Client: A tyrosine sits among acidic residues on the loops of my target, a STAS domain-containing protein. An antibody Fv is designed to cover it and the neighboring helices.

Target: MMDPLAAVRVILKGDVVVASLEGEVDLSNARDIREDILGSIPNTATGLILDLTNTSYLDSQGIQVLLDVTELLGVRHQRIRLIVPKDALIRQVLSLTSLLSALALDQTMEDALANFQAADL

Starting Fv: VH: QVQLVESGGGVVQPGRSLRLSCAASGFTFSSSHMHWVRQAPGKGLEWVAIIYASGSTTYYADSVKGRFTISRDNSKNTLHLQMNSLRAEDTAIYYCAREIRPVYGFGDKGDSAVWGQGTTVTVSS VL: QSVLTQPPSVSEAPRQRVTISCSGSSSNFEKQLINWYQQFPGKAPKLLIYYDKLRSSGVSDRFSGSKSGTSASLAISGLQSEDEAYYYCAADIYFDPDRVFGGGTKLTVL

Backbone model:
Amino acid sequence: MMDPLAAVRVILKGDVVVASLEGEVDLSNARDIREDILGSIPNTATGLILDLTNTSYLDSQGIQVLLDVTELLGVRHQRIRLIVPKDALIRQVLSLTSLLSALALDQTMEDALANFQAADL
Amino acid sequence: QVQLVESGGGVVQPGRSLRLSCAASGFTFSSSHMHWVRQAPGKGLEWVAIIYASGSTTYYADSVKGRFTISRDNSKNTLHLQMNSLRAEDTAIYYCAREIRPVYGFGDKGDSAVWGQGTTVTVSS
Amino acid sequence: QSVLTQPPSVSEAPRQRVTISCSGSSSNFEKQLINWYQQFPGKAPKLLIYYDKLRSSGVSDRFSGSKSGTSASLAISGLQSEDEAYYYCAADIYFDPDRVFGGGTKLTVL
Repeated sequence: MMDPLAAVRVILKGDVVVASLEGEVDLSNARDIREDILGSIPNTATGLILDLTNTSYLDSQGIQVLLDVTELLGVRHQRIRLIVPKDALIRQVLSLTSLLSALALDQTMEDALANFQAADL
Repeated sequence: QVQLVESGGGVVQPGRSLRLSCAASGFTFSSSHMHWVRQAPGKGLEWVAIIYASGSTTYYADSVKGRFTISRDNSKNTLHLQMNSLRAEDTAIYYCAREIRPVYGFGDKGDSAVWGQGTTVTVSS
Repeated sequence: QSVLTQPPSVSEAPRQRVTISCSGSSSNFEKQLINWYQQFPGKAPKLLIYYDKLRSSGVSDRFSGSKSGTSASLAISGLQSEDEAYYYCAADIYFDPDRVFGGGTKLTVL
């Protein structure tokens, strides 16, 4: 009986992929999590909302996955927003890294959708 | 209190073997990835090996591949380094170290990384 | 493999500020997270800064880290004689379990 360290769950909202990352990401699973996220995004999608509400832990590899996904989607002309609630434990680490300006953070799904749609205009 | 204590160092002749041990306390050892790092006399730090928390996955520096084996016993909270075919250039202080863990939330004041004080291995004729 | 380059030594007067640089040779340096260690003679390394600029528990705010482009820096303000030590940068490399250390910088407080 083994619980996975993390899981990615995917839904579609129109042509936007919403991926929810649950659990802990570290060097042991970061590659698999990256592949799960990217594999959920067809090239024809407008972009990704990555919901980190239930992400309880990120090490350096987990942070680097977020940056890698962001950069790759930018190259593919696909948008990305990350949901990190203000009371999320990982927000403290993300807000203190030199990488904060590279991540498009929102606190709620409503804000993420609004900011995603505003970029269309 | 988080603590790592290495043991098993000594003076050995080239071609011989040593087994280092590292006793861990004060944290959940079975959830932590662990490293060995060495420092030759008067030199800088050199990474040697990593073992993942479950013990299933290991990686080694090129300088020790095929000669050294990292292992762990999660039931005893111990990390090991089996060093075979020792060479003079393996002479160093060997440290065990916990992978860096960011400190999150609610007043966890533990260290985000922990190193032991090291054990000395001298390989000489 | 990646190489992290540090000056072999730096020196500065007490109460002044010093910076120690760490330059990466990898095209992916800006994605790497840089950690800084302090080591006194005969002692184990101690983590000062991790993930570019996060201070480890119990580390004075006189120590700060930064990174841009292909270079990272450790800054020490209000220098004290007890800051005299070796300082190492290290990189967590994306999708690589290897850890890379710089050659170390000896800080002398004049």

Consultant: Any effect on binding I describe comes from predicted structures, not from experiments. Numbering is sequential along each chain. Binder residues carry VH or VL, and unmarked residues belong to the target.

Client: In CDR-L2, VL K53 rests against L96, T97 and S98. What does K to I at position 53 do?

Consultant: It is expected to help, so this variant becomes the incumbent, the design that further substitutions build on. VL I53 lies against L96, a leucine that probably suits a nonpolar neighbor better than a charged one.

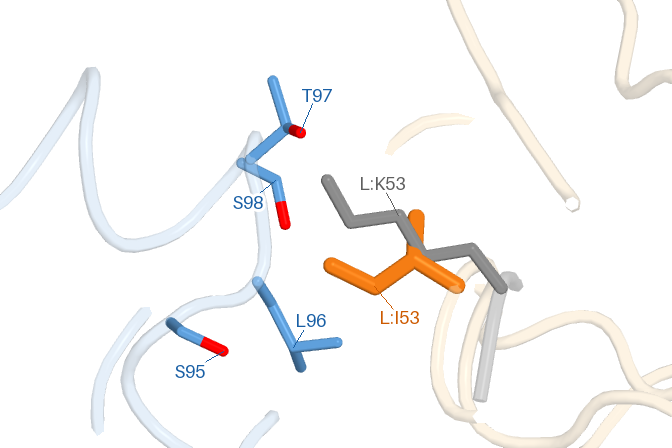
K to I at VL position 53 near L96, T97 and S98, with the old side chain gray, the new orange and target residues blue. Here and below, any dashes link polar atoms that lie close in one sampled model; a bond that most other predictions lack is treated as absent in the text.

Client: Take I to R at VH position 50 with Y to I at VL position 51. The isoleucine grazes L27; the tyrosine covers D59, S60 and I63 and hydrogen-bonds to the S60 backbone.

Consultant: That is computed to be strongly unfavorable, and the incumbent stays. No reliable binding arrangement emerges. Burying a charge or losing the ring could each be responsible.

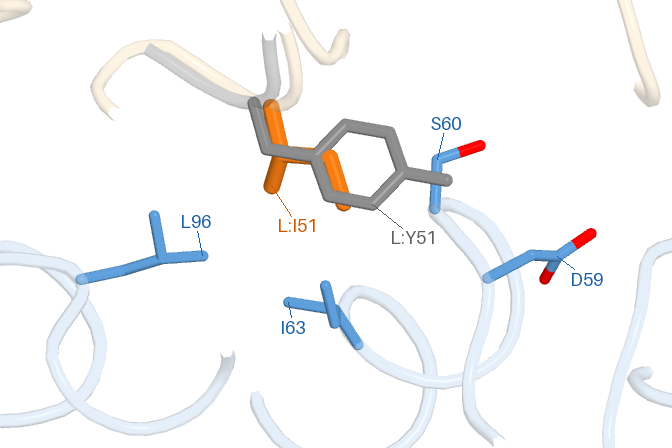
Y to I at VL position 51, overlaid on the earlier pose beside D59, S60 and I63.

Client: In CDR-H3, VH E99 sits near the like-charged D59, and VH P102 touches Y57. How about E to H at position 99 and P to I at position 102?

Consultant: The predicted effect is about neutral, so neither is kept. VH H99 meets L27, and the VH I102 backbone hydrogen-bonds to Y57. Easing charge repulsion brings no evident net gain in this pairing.

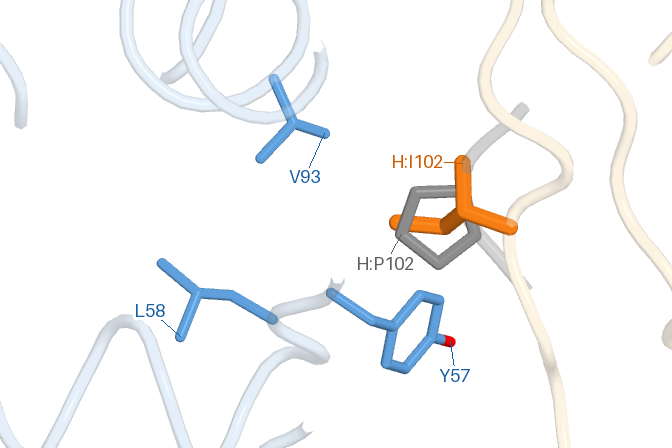
P to I at VH position 102, with Y57, L58 and V93.

Client: And Y to V at VH position 52 with Y to R at VL position 94? The former touches L27 and S28; the latter lies along Q64, V65 and D68, hydrogen-bonding to D68.

Consultant: Together they are expected to hurt and are dropped. VH V52 keeps both contacts, but VL R94 only brushes Q61 and Q64, forming no salt bridge with D68. Lost aromatic packing is a plausible cause, though it is not isolated.

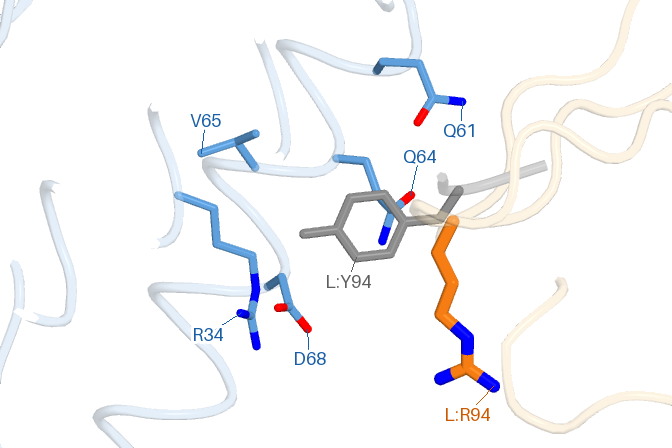
Y to R at VL position 94, with Q61, Q64, V65 and D68.

Client: Suppose P to I at VH position 102, beside Y57, accompanies Y to L at VH position 104. That tyrosine contacts Y57, L89, I90 and V93 and hydrogen-bonds to the L58 backbone.

Consultant: This pair is computed to be favorable and joins the incumbent. VH I102 and VH L104 form backbone-to-backbone hydrogen bonds with L58 and S56 respectively, and the new leucine nestles against T55, L58 and I90. CDR-H3 seems to pair with the target loop like a strand, although neither substitution earns the credit alone.

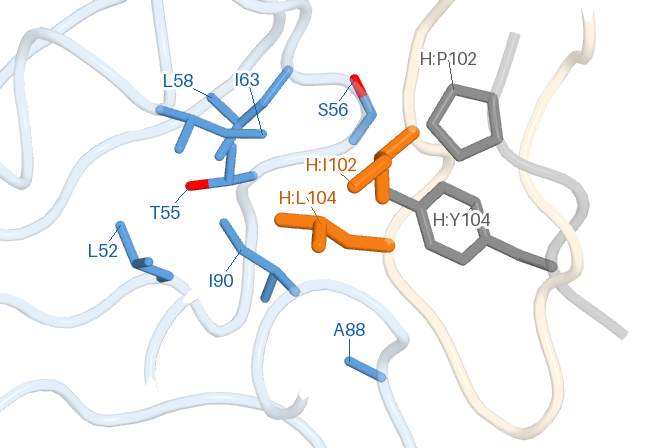
P to I at VH position 102 and Y to L at VH position 104 near S56, L58 and I90, with the old binder overlaid on the new pose.

Client: VL K31, in CDR-L1, has a salt bridge to E71. What about K to R at position 31?

Consultant: Arginine is expected to help and is carried forward. It bridges both D68 and E71, probably because its broad guanidinium group can span acids one helical turn apart.

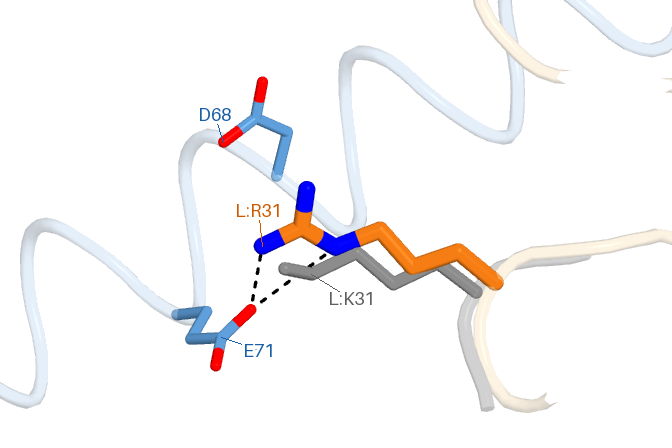
K to R at VL position 31, with D68 and E71.

Client: Nearby, VL L33 touches S60, I63 and Q64. How does L to I at position 33 fare?

Consultant: It is expected to hurt badly, so leucine stays. Isoleucine touches the same residues, while some packing against D59 and D68 disappears elsewhere. Branching nearer the backbone may disturb its neighbors, but the contacts hardly explain so large an effect.

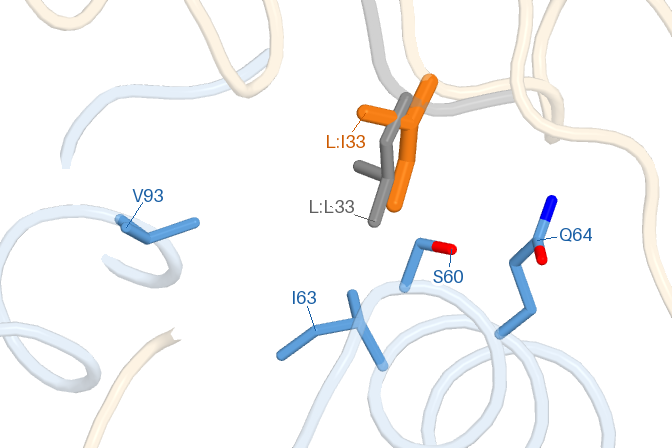
L to I at VL position 33, with S60, I63 and Q64.

Client: VL E30 skims S98, and VL R31 holds D68 and E71. What of E to R at position 30 with R to H at position 31?

Consultant: The variant is computed to be unfavorable and is set aside. VL R30 picks up E71, but VL H31 offers only a backbone hydrogen bond to Q64. The relocated charge apparently cannot replace an arginine reaching both acids.

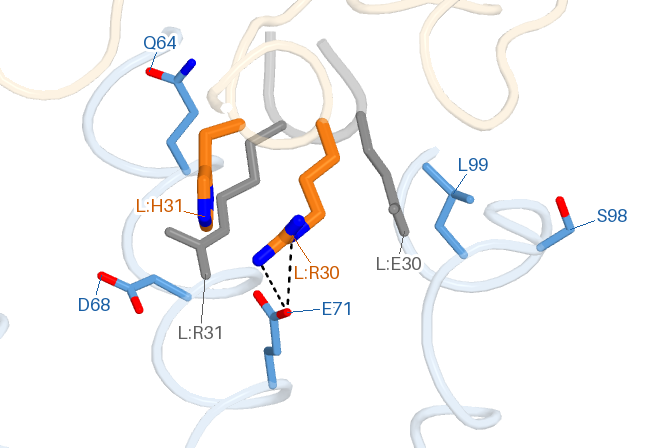
E to R at VL position 30 and R to H at VL position 31, with Q64, D68 and E71.

Client: Consider V to S at VH position 103, against Y57, plus F to L at VL position 95, where CDR-L3 meets A30, R31 and R34.

Consultant: These are expected to help, and both enter the incumbent. VH S103 still touches Y57; VL L95 retains A30, R31 and a backbone hydrogen bond to Q61. Elsewhere, VH D108 gains a hydrogen bond to Y57, VL D92 gains one to Q61, and VH K109 reaches L89. The smaller side chains may jointly let the loops settle.

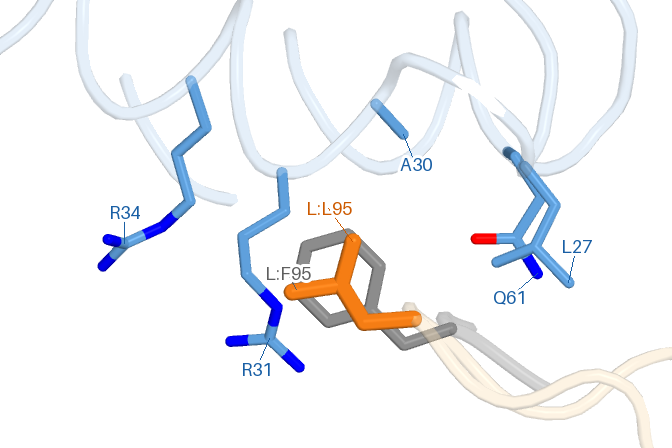
F to L at VL position 95, with A30, R31, R34 and Q61.

Client: VH I102 now fits against L58, I63 and I90, and VL L95 against A30 and R31. What about I to N at position 102 with L to Y at position 95?

Consultant: The computed effect is very unfavorable, leaving the incumbent in place. VL Y95 adds contacts, including a hydrogen bond to D68, but the pose shifts. The VH N102 backbone bonds to Y57, and the pairing with L58 and S56 is gone. A polar residue in that hydrophobic spot may cost more than the tyrosine adds.

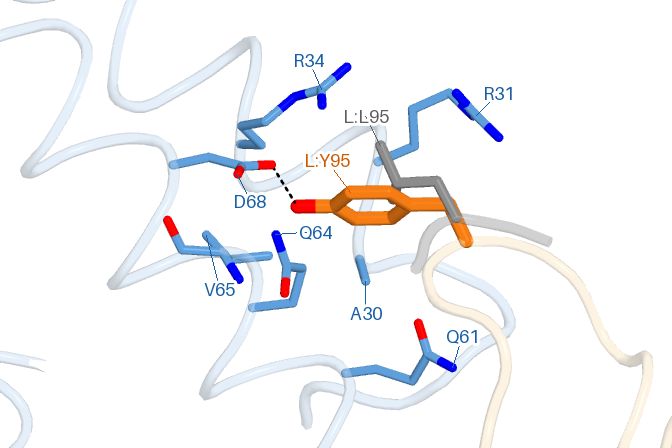
L to Y at VL position 95, with R31, R34, V65 and D68.

Client: And Y to R at VH position 52, currently against D26, with L to P at VL position 54, against L89, Q92 and V93?

Consultant: That combination is expected to hurt considerably and is discarded. VH R52 forms salt bridges with D3, E24 and D26, yet VH R101 loses its own to E24, and VL P54 keeps only V93. The arginines may compete, or proline may cost too much packing.

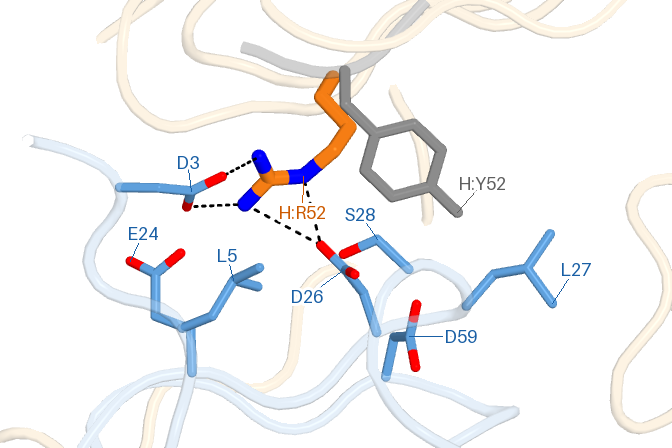
Y to R at VH position 52, with D3, E24 and D26.

Client: VH S103 leans on Y57. What happens with S to G at position 103?

Consultant: Essentially no change is predicted, and serine remains. Glycine makes only glancing contact with S56 and Y57, while VH D108 settles against Y57, perhaps compensating.

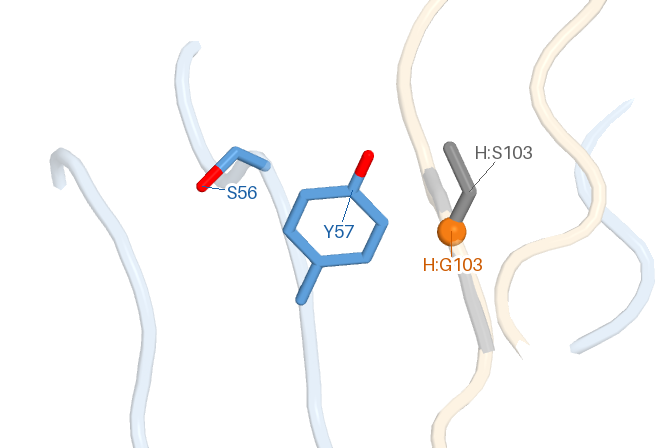
S to G at VH position 103, with S56 and Y57.

Client: VH H33 hydrogen-bonds to D26, and VL Y94 covers Q64, V65 and D68. How about H to N at position 33 with Y to Q at position 94?

Consultant: They are computed to be highly unfavorable, so the incumbent holds. VH N33 has no stable contact, VL Q94 hydrogen-bonds to D59 and S60 instead, and the pose moves. Either original ring could be helping to hold the Fv in position.

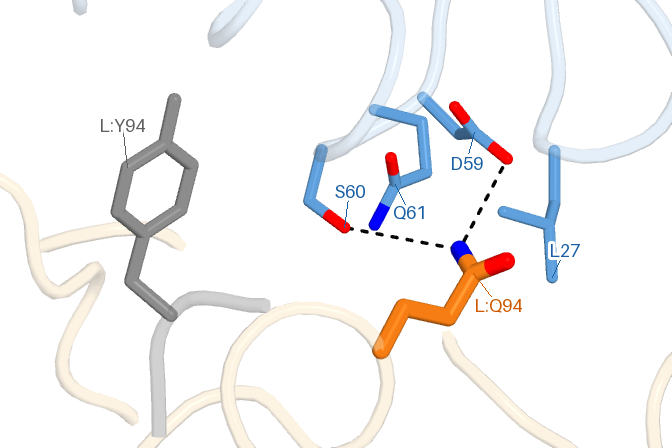
Y to Q at VL position 94 near D59, S60 and Q61, with the old binder overlaid on the new pose.

Client: What about Y to F at VL position 94 alone, removing the hydroxyl that bonds to D68?

Consultant: It is expected to make little difference, and tyrosine is retained. VL F94 still lies along Q64, V65 and D68, suggesting that the ring matters more than the hydrogen bond.

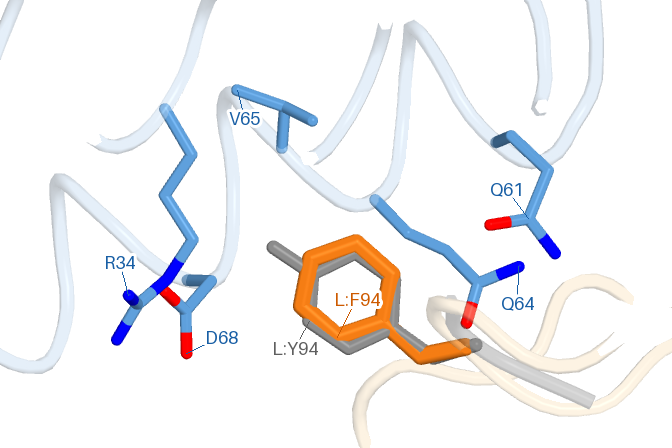
Y to F at VL position 94, with Q64, V65 and D68.

Client: Take Y to W at VH position 52, beside D26, and L to G at VL position 95, beside A30 and R31.

Consultant: This variant is expected to hurt greatly and is not adopted. VH W52 moves onto L27 and S28, while VL G95 keeps just the backbone bond to Q61. Lost packing and added flexibility are plausible causes, but the bulky tryptophan may contribute.

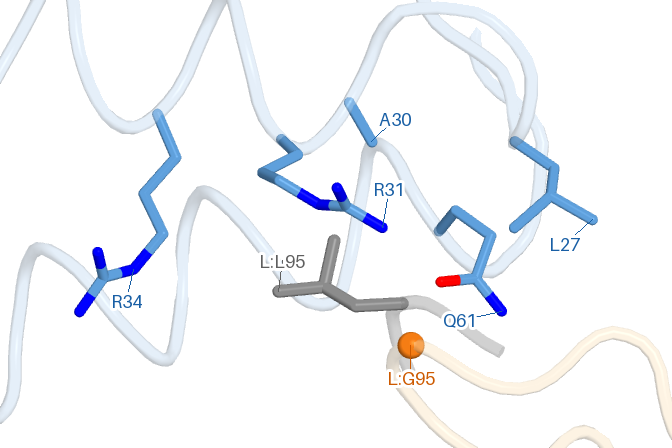
L to G at VL position 95, with A30, R31 and Q61.

Client: Which design comes out best overall?

Consultant: The incumbent, which is computed to be far more favorable than the start, with a confidently predicted interface. It carries VH I102, VH S103 and VH L104, along with VL R31, VL I53 and VL L95.

Its sequence: VH: QVQLVESGGGVVQPGRSLRLSCAASGFTFSSSHMHWVRQAPGKGLEWVAIIYASGSTTYYADSVKGRFTISRDNSKNTLHLQMNSLRAEDTAIYYCAREIRISLGFGDKGDSAVWGQGTTVTVSS VL: QSVLTQPPSVSEAPRQRVTISCSGSSSNFERQLINWYQQFPGKAPKLLIYYDILRSSGVSDRFSGSKSGTSASLAISGLQSEDEAYYYCAADIYLDPDRVFGGGTKLTVL

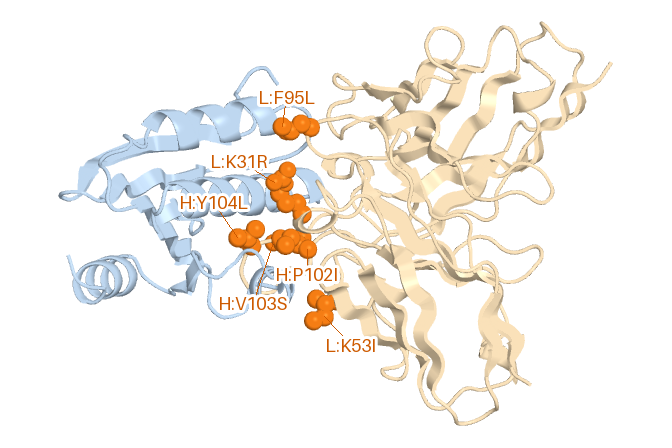
The whole final complex, with the target pale blue, the binder pale orange and side chains that differ from the start as orange spheres.

Client: So what does this target want from a binder?

Consultant: The predictions favor aliphatic residues at VH positions 102 and 104, with backbones paired to L58 and S56 on either side of Y57. A small residue suffices between them. On the helices, they favor arginine at VL position 31 for D68 and E71, isoleucine at VL position 53 for L96, an aromatic ring at VL position 94, and leucine specifically at VL position 33.

Evidence from paired substitutions is less certain, but supports keeping VH H33, VH Y52, VL Y51, VL L54 and VL L95. It also argues against a polar residue at VH position 102, and against adding salt bridges or bulk at the expense of existing packing and backbone pairing.